The target is the PRC barrel domain of ribosome maturation factor RimM from Listeria monocytogenes serotype 4b: ENEFYFHEIIGCIVVTTDGEELGEITEILTPGANDVWVVKGSDKKEKLIPYIADVVKEININDKKITIEVMEGL

The starting binder is a 122-residue nanobody: QVQLQESGGGLVQPGGSLRLSCSASGSISSMSQLGWYRQALGKQRELVANIDSGGSINYIDSVKGRFTISRDNAKNMVYLQMNSLKPEDTAVYFCNAWERIPGSPYIFDLYWGQGTQVTVSS

Predicted starting complex, target first:
């Protein structure tokens, strides 16, 4: 079981595998089968990122950095 | 950009009913998910009900059988019928929509309404 407390995830900066910074995780939603992270960008728009292996590639709690892949299979 | 606006909240006695409405400023027919969340004082915002683009509906256990989510794509409306209300249902209720980002099959733009207060008290 992948166990991270919400307080460990909230505040992390999300970057893509190609180097784009999407923003900071501000809220975690639990709408069903997987957690979904709310990421607030510098433009103040909010995006949802699912916590699933196809998307989340690395979680570095010590650096407050999470790496995601946005275009799977390309 | 889609804007969401809730209405229909209020004060009601235990056992009563309310119907919440959520008006969208744009089309809801292509949204990947529409839903209602609620936030009680001092608590995190929690799911109440959602409906996906395929019509699959999910409710949290505490409202199952009492609440009904529905949508009217022609009017760009989402509804939550709340029956048999209990004091534990007291919260601010938020309408929620997820819009798929083109070229990104897993990431969504997130929209919230401003919230509507529901208070269940004698």
């Amino acid at each position: 079981e992948n166990e991270f407390y919400f307080h460990e995830i909230i505040g992390c900066i999300v970057v893509t595998t190609d180097g784009e910074e999407l923003g900071e995780i501000t809220e975690i939603l639990t709408p069903g089968a997987n957690d979904v992270w709310v990421v607030k960008g510098s433009d103040k728009k909010e995006k949802l990122i699912p916590y699933i292996a196809d998307v989340v590639k690395e979680i570095n709690i010590n650096d407050k950095k999470i790496t995601i892949e946005v275009m799977e299979g390309l | 950009q889609v804007q969401l606006q809730e209405s229909g909240g209020g004060l009601v006695q235990p056992g009563g009913s309310l119907r919440l409405s959520c008006s969208a400023s744009g089309s809801i027919s292509s949204m990947s998910q529409l839903g209602w969340y609620r936030q009680a004082l001092g608590k995190q915002r929690e799911l109440v009900a959602n409906i996906d683009s395929g019509g699959s509906i999910n409710y949290i256990d505490s409202v199952k059988g009492r609440f009904t989510i529905s949508r009217d794509n022609a009017k760009n409306m989402v509804y939550l019928q709340m029956n048999s209300l209990k004091p534990e249902d007291t919260a601010v209720y938020f309408c929620n929509a997820w819009e798929r980002i083109p070229g990104s099959p897993y990431i969504f733009d997130l929209y919230w309404g401003q919230g509507t207060q529901v208070t269940v008290s004698s």

Numbering runs sequentially along each chain, with no antibody scheme. The site centres on the target's K45–P50 strand, with L29 and P31 to one side and I52, D54, V55 and V70 nearby. The binder's CDR3 loop lies along that strand, while its framework meets target E27, L29 and P31.

All structures and binding effects here are predicted by computer, not measured in a lab. Each variant is compared with the parent sequence, the best design so far, and replaces it only if it does better. Mutations are always in the binder.

Problem: Would F108→L with L110→Y be a gain or a loss for binding?

Solution: A large predicted loss. In the parent, both CDR3 residues rest against target L48, and their backbones hydrogen-bond to L48 and E46, respectively. The variant cannot be placed reliably, so the cause is unclear.

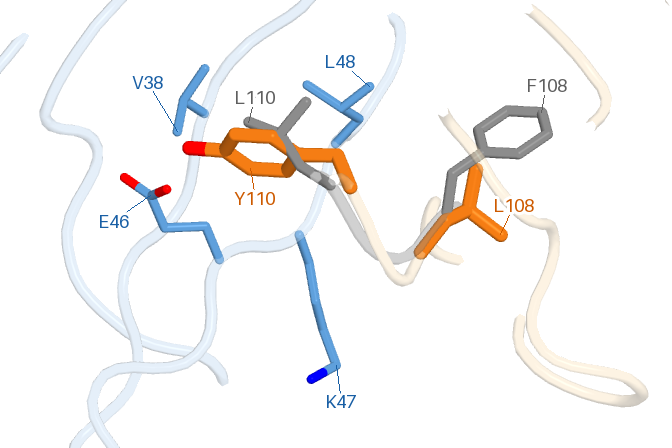
F108→L and L110→Y overlaid on the parent's pose near target V38, E46, K47 and L48, with old side chains gray, new ones orange and target residues blue. Here and below, any dashes link polar atoms that lie close in one sampled model; a bond that most other predictions lack is treated as absent in the text.

Problem: Is binding preserved with F108→Y and L110→T?

Solution: Preserved and improved, the prediction says, so this becomes the parent sequence. Y108 keeps the phenylalanine's contacts. T110 no longer reaches target V38 but retains E46, L48 and the backbone bond. Threonine favors extended strands, which may suit this pairing, though either mutation could be responsible.

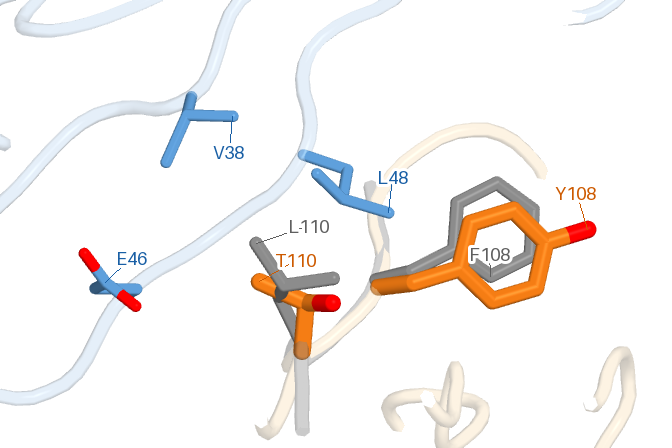
F108→Y and L110→T beside target V38, E46 and L48.

Problem: If the parent acquires N50→Y and T110→A, which way would binding move?

Solution: Sharply downward, most likely. Binder N50, in CDR2, has no stable contact in this parent, and tyrosine only grazes target P31. A110 keeps the threonine's contacts. Binder I107 loses target K47, while binder D109 and W112 gain polar links to K45 and E46. These shifts don't explain so large a drop.

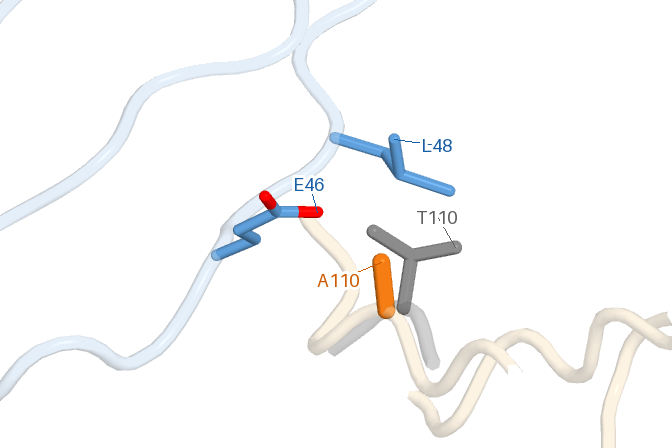
T110→A beside target E46 and L48.

Problem: Would the binder do better or worse after W98→E and Y108→R?

Solution: Better, by prediction, and both mutations carry forward. E98 gives up target P31 but stays against L48, while R108 keeps only the backbone bond to L48. Elsewhere, binder Q1 meets target K45, T110 meets K47, and W112 hydrogen-bonds to E46. Shedding aromatic bulk may let the binder settle closer along the strand.

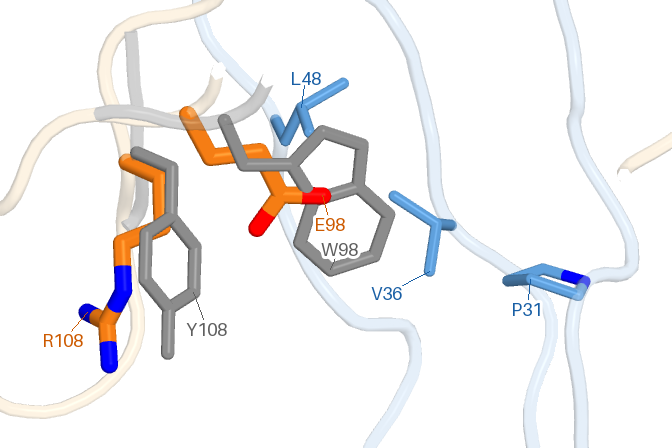
W98→E and Y108→R near target P31, V36 and L48.

Problem: Are I101→V and R108→Y a gain or a loss?

Solution: A predicted loss. Valine, one carbon shorter, lacks isoleucine's steady contact with target K47. Y108 keeps the backbone bond, but the binder's Q1 and W112 lose their links to target K45 and E46.

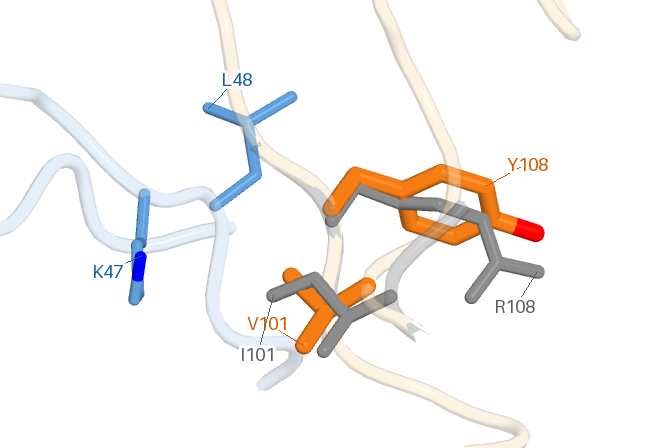
I101→V and R108→Y near target K47 and L48.

Problem: Does binding survive G103→A with I107→T?

Solution: It is predicted to weaken. Where glycine only brushes target V70 and M71, A103 gains a backbone bond to E72. However, T107 keeps I49 and loses K47, and binder I101 and Q1 lose their contacts too. A smaller, polar side chain probably covers lysine's hydrocarbon stem less well.

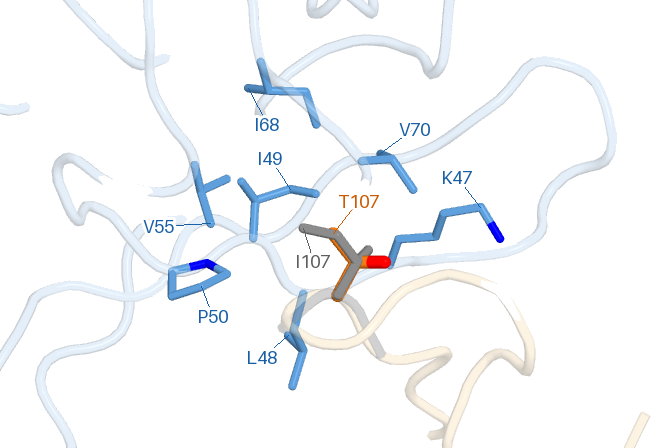
I107→T among target K47, L48, I49, P50, V55, I68 and V70.

Problem: Suppose the parent takes on E98→H and D109→Y. Where does binding go?

Solution: Steeply down, in the prediction. E98 normally leans on target L48, and D109 forms a salt bridge with K47, which tyrosine cannot do. That may matter, but no reliable binding arrangement emerges to confirm it.

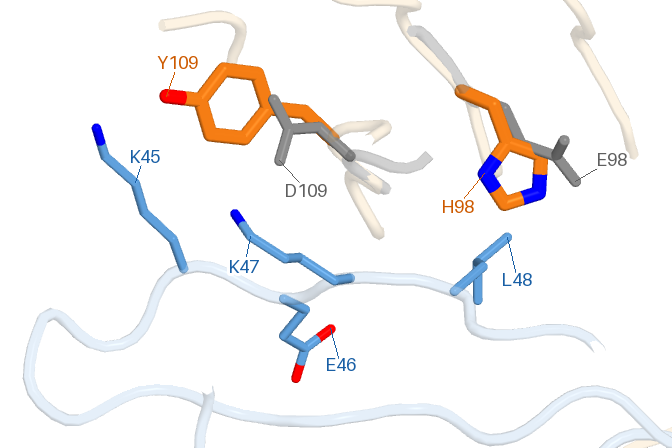
E98→H and D109→Y overlaid on the parent's pose near target K45, E46, K47 and L48.

Problem: Is binding better or worse after R108→F and T110→I?

Solution: Worse, the model suggests. Both positions keep their contacts, and binder Y106 even adds target M71. The visible cost is the hydrogen bond from binder W112 to target E46. Extra hydrophobic surface apparently brings no benefit here.

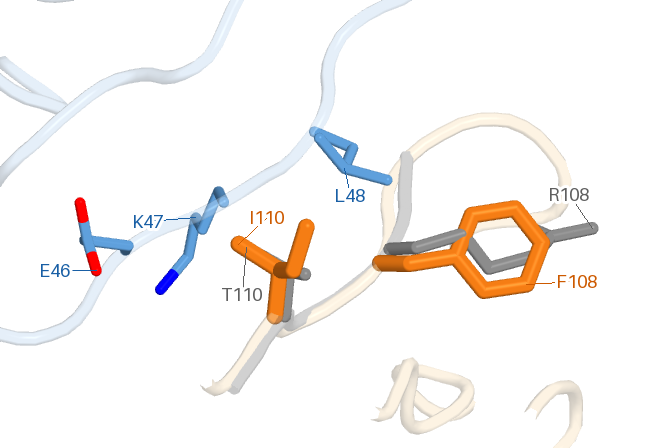
R108→F and T110→I beside target E46, K47 and L48.

Problem: Would S104→W with T110→P count as a gain or a loss?

Solution: A large computed loss. W104 trades serine's hydrogen bond to the target V70 backbone for simple contact. Proline has no backbone NH to donate, and position 110 loses its bond to E46 along with its K47 contact, which probably loosens the strand pairing. Binder Q1 and I101 also disengage.

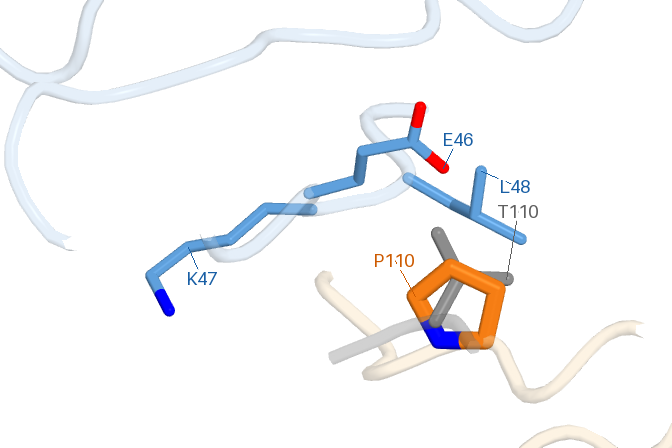
T110→P beside target E46, K47 and L48.

Problem: Is binding maintained with R108→H and T110→L?

Solution: No, it is predicted to fall sharply. Both backbone bonds persist, and the restored leucine reaches target V38 again. Yet binder Q1 and W112 lose target K45 and E46, hinting that the fit around a side chain matters more than its reach.

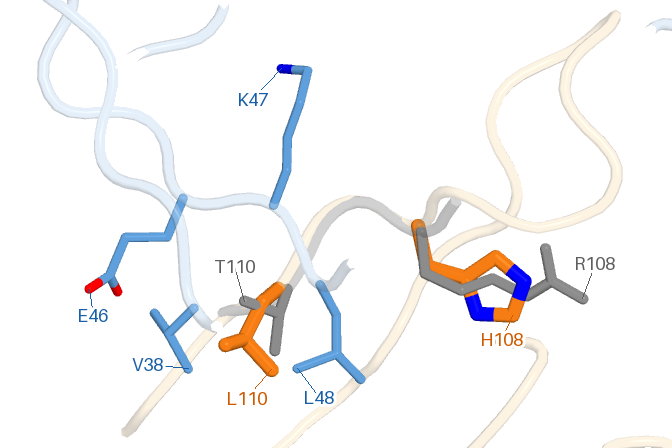
R108→H and T110→L near target V38, E46, K47 and L48.

Problem: With P105→V and D109→S, which direction would binding take?

Solution: Far downward, most likely. Position 105 is peripheral either way, skimming target V70, M71 and E72 as proline and only E72 as valine. Uncharged S109 loses the K47 salt bridge, and binder T110 loses K47 too. The missing charge is a plausible cause, though proline may also shape the loop.

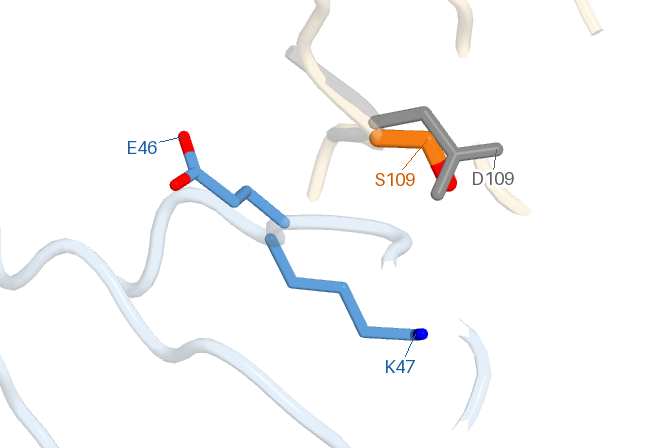
D109→S beside target E46 and K47.

Problem: Would the nanobody bind better or worse after I101→F and R108→K?

Solution: Much worse, by prediction. Lysine keeps the charge at 108, while phenylalanine puts a ring where isoleucine meets target K47. Crowding is possible, but without a trustworthy model of the complex it remains a guess.

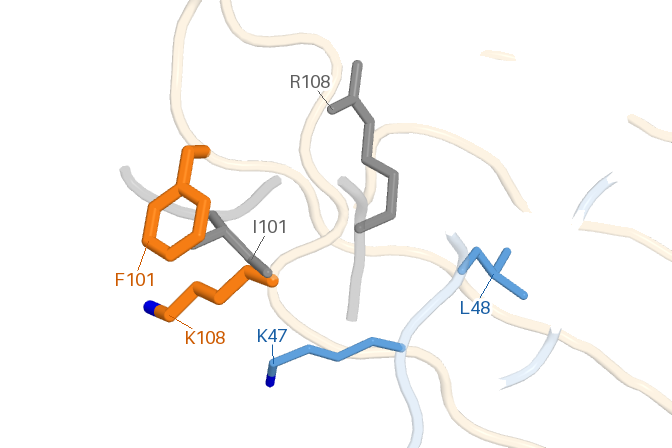
I101→F and R108→K overlaid on the parent's pose near target K47 and L48.

Problem: Do G103→D and D109→E add up to a gain or a loss?

Solution: A modelled loss. D103 stays as marginal as glycine. The longer E109 keeps its charge but pairs with target K45 instead of K47, and binder T110 loses K47 as well. The position of the charge seems to matter.

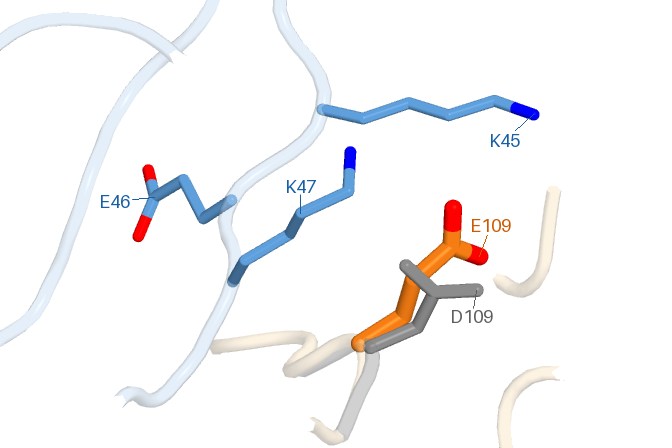
D109→E near target K45, E46 and K47.

Problem: Does binding hold up under G103→K and R108→E?

Solution: No, a large reduction is expected. K103 merely brushes target V70, M71 and E72, and E108 keeps the backbone bond to L48. Binder D109 adds a salt bridge to K45, but Q1 and I101 lose their contacts. The reversed charge at 108 might repel the binder's own E98.

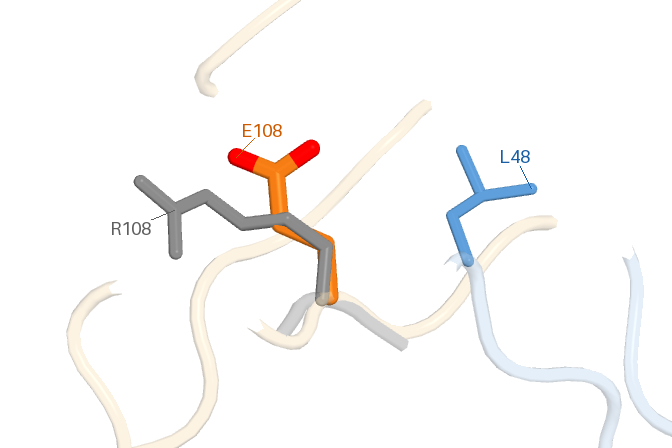
R108→E beside target L48.

Problem: If Y106→R and I107→F enter the parent, how would binding shift?

Solution: Strongly downward, the prediction says. Y106 normally nestles against target P50, I52, D54 and V55 and hydrogen-bonds to D54, while I107 lies against K47 and I49. Arginine could pair with D54 but seems a poor match for the hydrophobic residues. The variant's placement is too uncertain to tell.

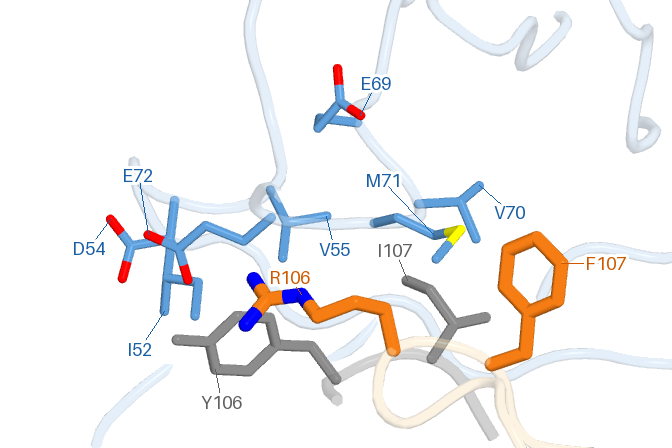
Y106→R and I107→F overlaid on the parent's pose near target I52, D54, V55 and V70.

Problem: Is the binder better or worse off with E98→D and D109→K?

Solution: Far worse in the model, which finds no convincing way to seat it. Aspartate shortens the side chain that reaches target L48. Lysine puts a positive charge where D109 pairs with target K47, making repulsion a reasonable suspicion.

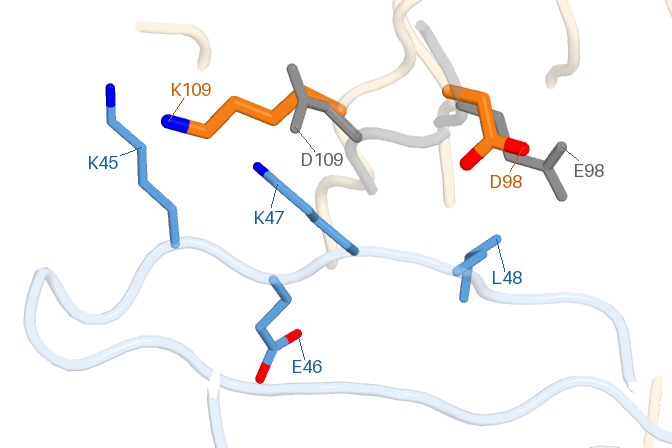
E98→D and D109→K overlaid on the parent's pose near target K45, E46, K47 and L48.

Problem: Would I107→W with D109→A bring a gain or a loss?

Solution: A large predicted loss, with no dependable bound structure. Both original residues engage target K47. Alanine cannot form the salt bridge, and tryptophan may be too big for isoleucine's place beside I49.

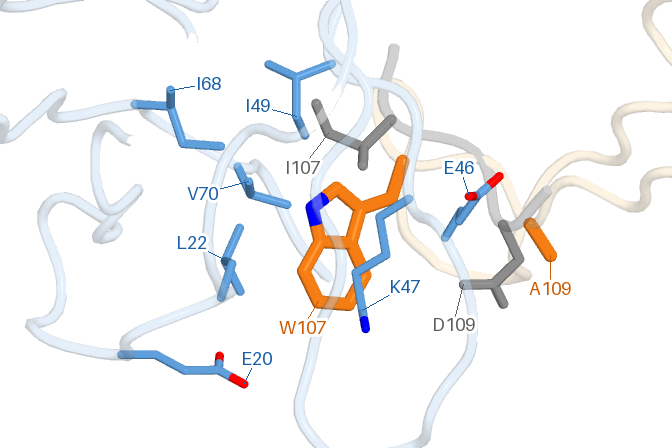
I107→W and D109→A near target E46, K47, I49, I68 and V70.

Problem: Is binding preserved with P105→W and Y106→K?

Solution: No, it is expected to drop greatly, and the binder's position is unresolved. Tryptophan adds bulk where proline skims target V70, M71 and E72. Lysine removes the ring that covers P50, I52 and V55, and its possible attraction to D54 apparently does not compensate.

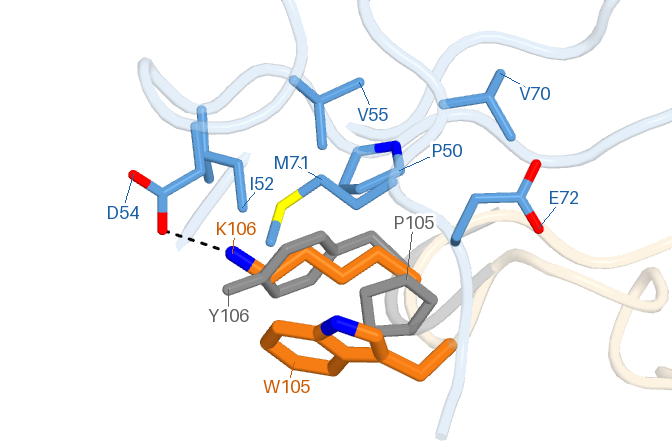
P105→W and Y106→K near target P50, I52, D54, V55 and V70.

The best design overall carries W98→E, F108→R and L110→T. It is predicted to bind far better than the start, with a confidently modelled interface: QVQLQESGGGLVQPGGSLRLSCSASGSISSMSQLGWYRQALGKQRELVANIDSGGSINYIDSVKGRFTISRDNAKNMVYLQMNSLKPEDTAVYFCNAEERIPGSPYIRDTYWGQGTQVTVSS

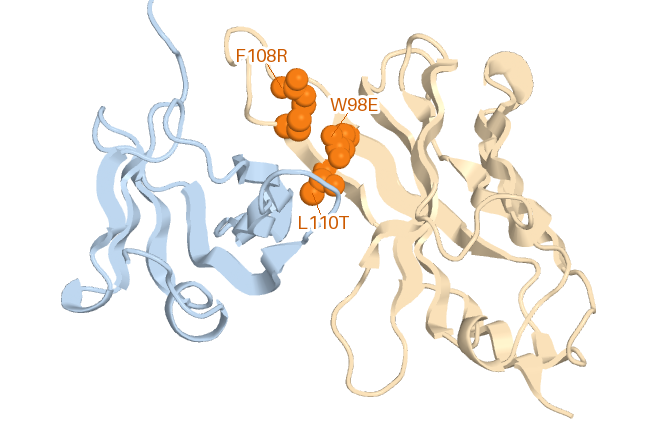
The final complex, with the target pale blue, the binder pale orange and side chains that differ from the start shown as orange spheres.

The predictions favor a CDR3 that pairs with the target's strand, through backbone bonds from binder 108 to L48 and from 110 to E46. Compact threonine at 110 does best, alongside arginine at 108 and glutamate at 98. Target K47 appears to want aspartate at 109 for its charge and isoleucines at 101 and 107 for its stem. Tyrosine at 106 suits the hydrophobic patch beside D54, and serine at 104 bonds to the V70 backbone. The framework completes the interface, with Y37 and W112 on target L29, L47 on P31, R45 paired with E27, Q44 on F6, Q1 on K45, and W112 bonded to E46.

The predictions disfavor proline at 110, losing or moving the charge at 109, swapping Y106 for a basic residue, and either shrinking or enlarging the isoleucines. Because every variant changes two residues, these preferences are inferences from pairs, and none is established for a single mutation.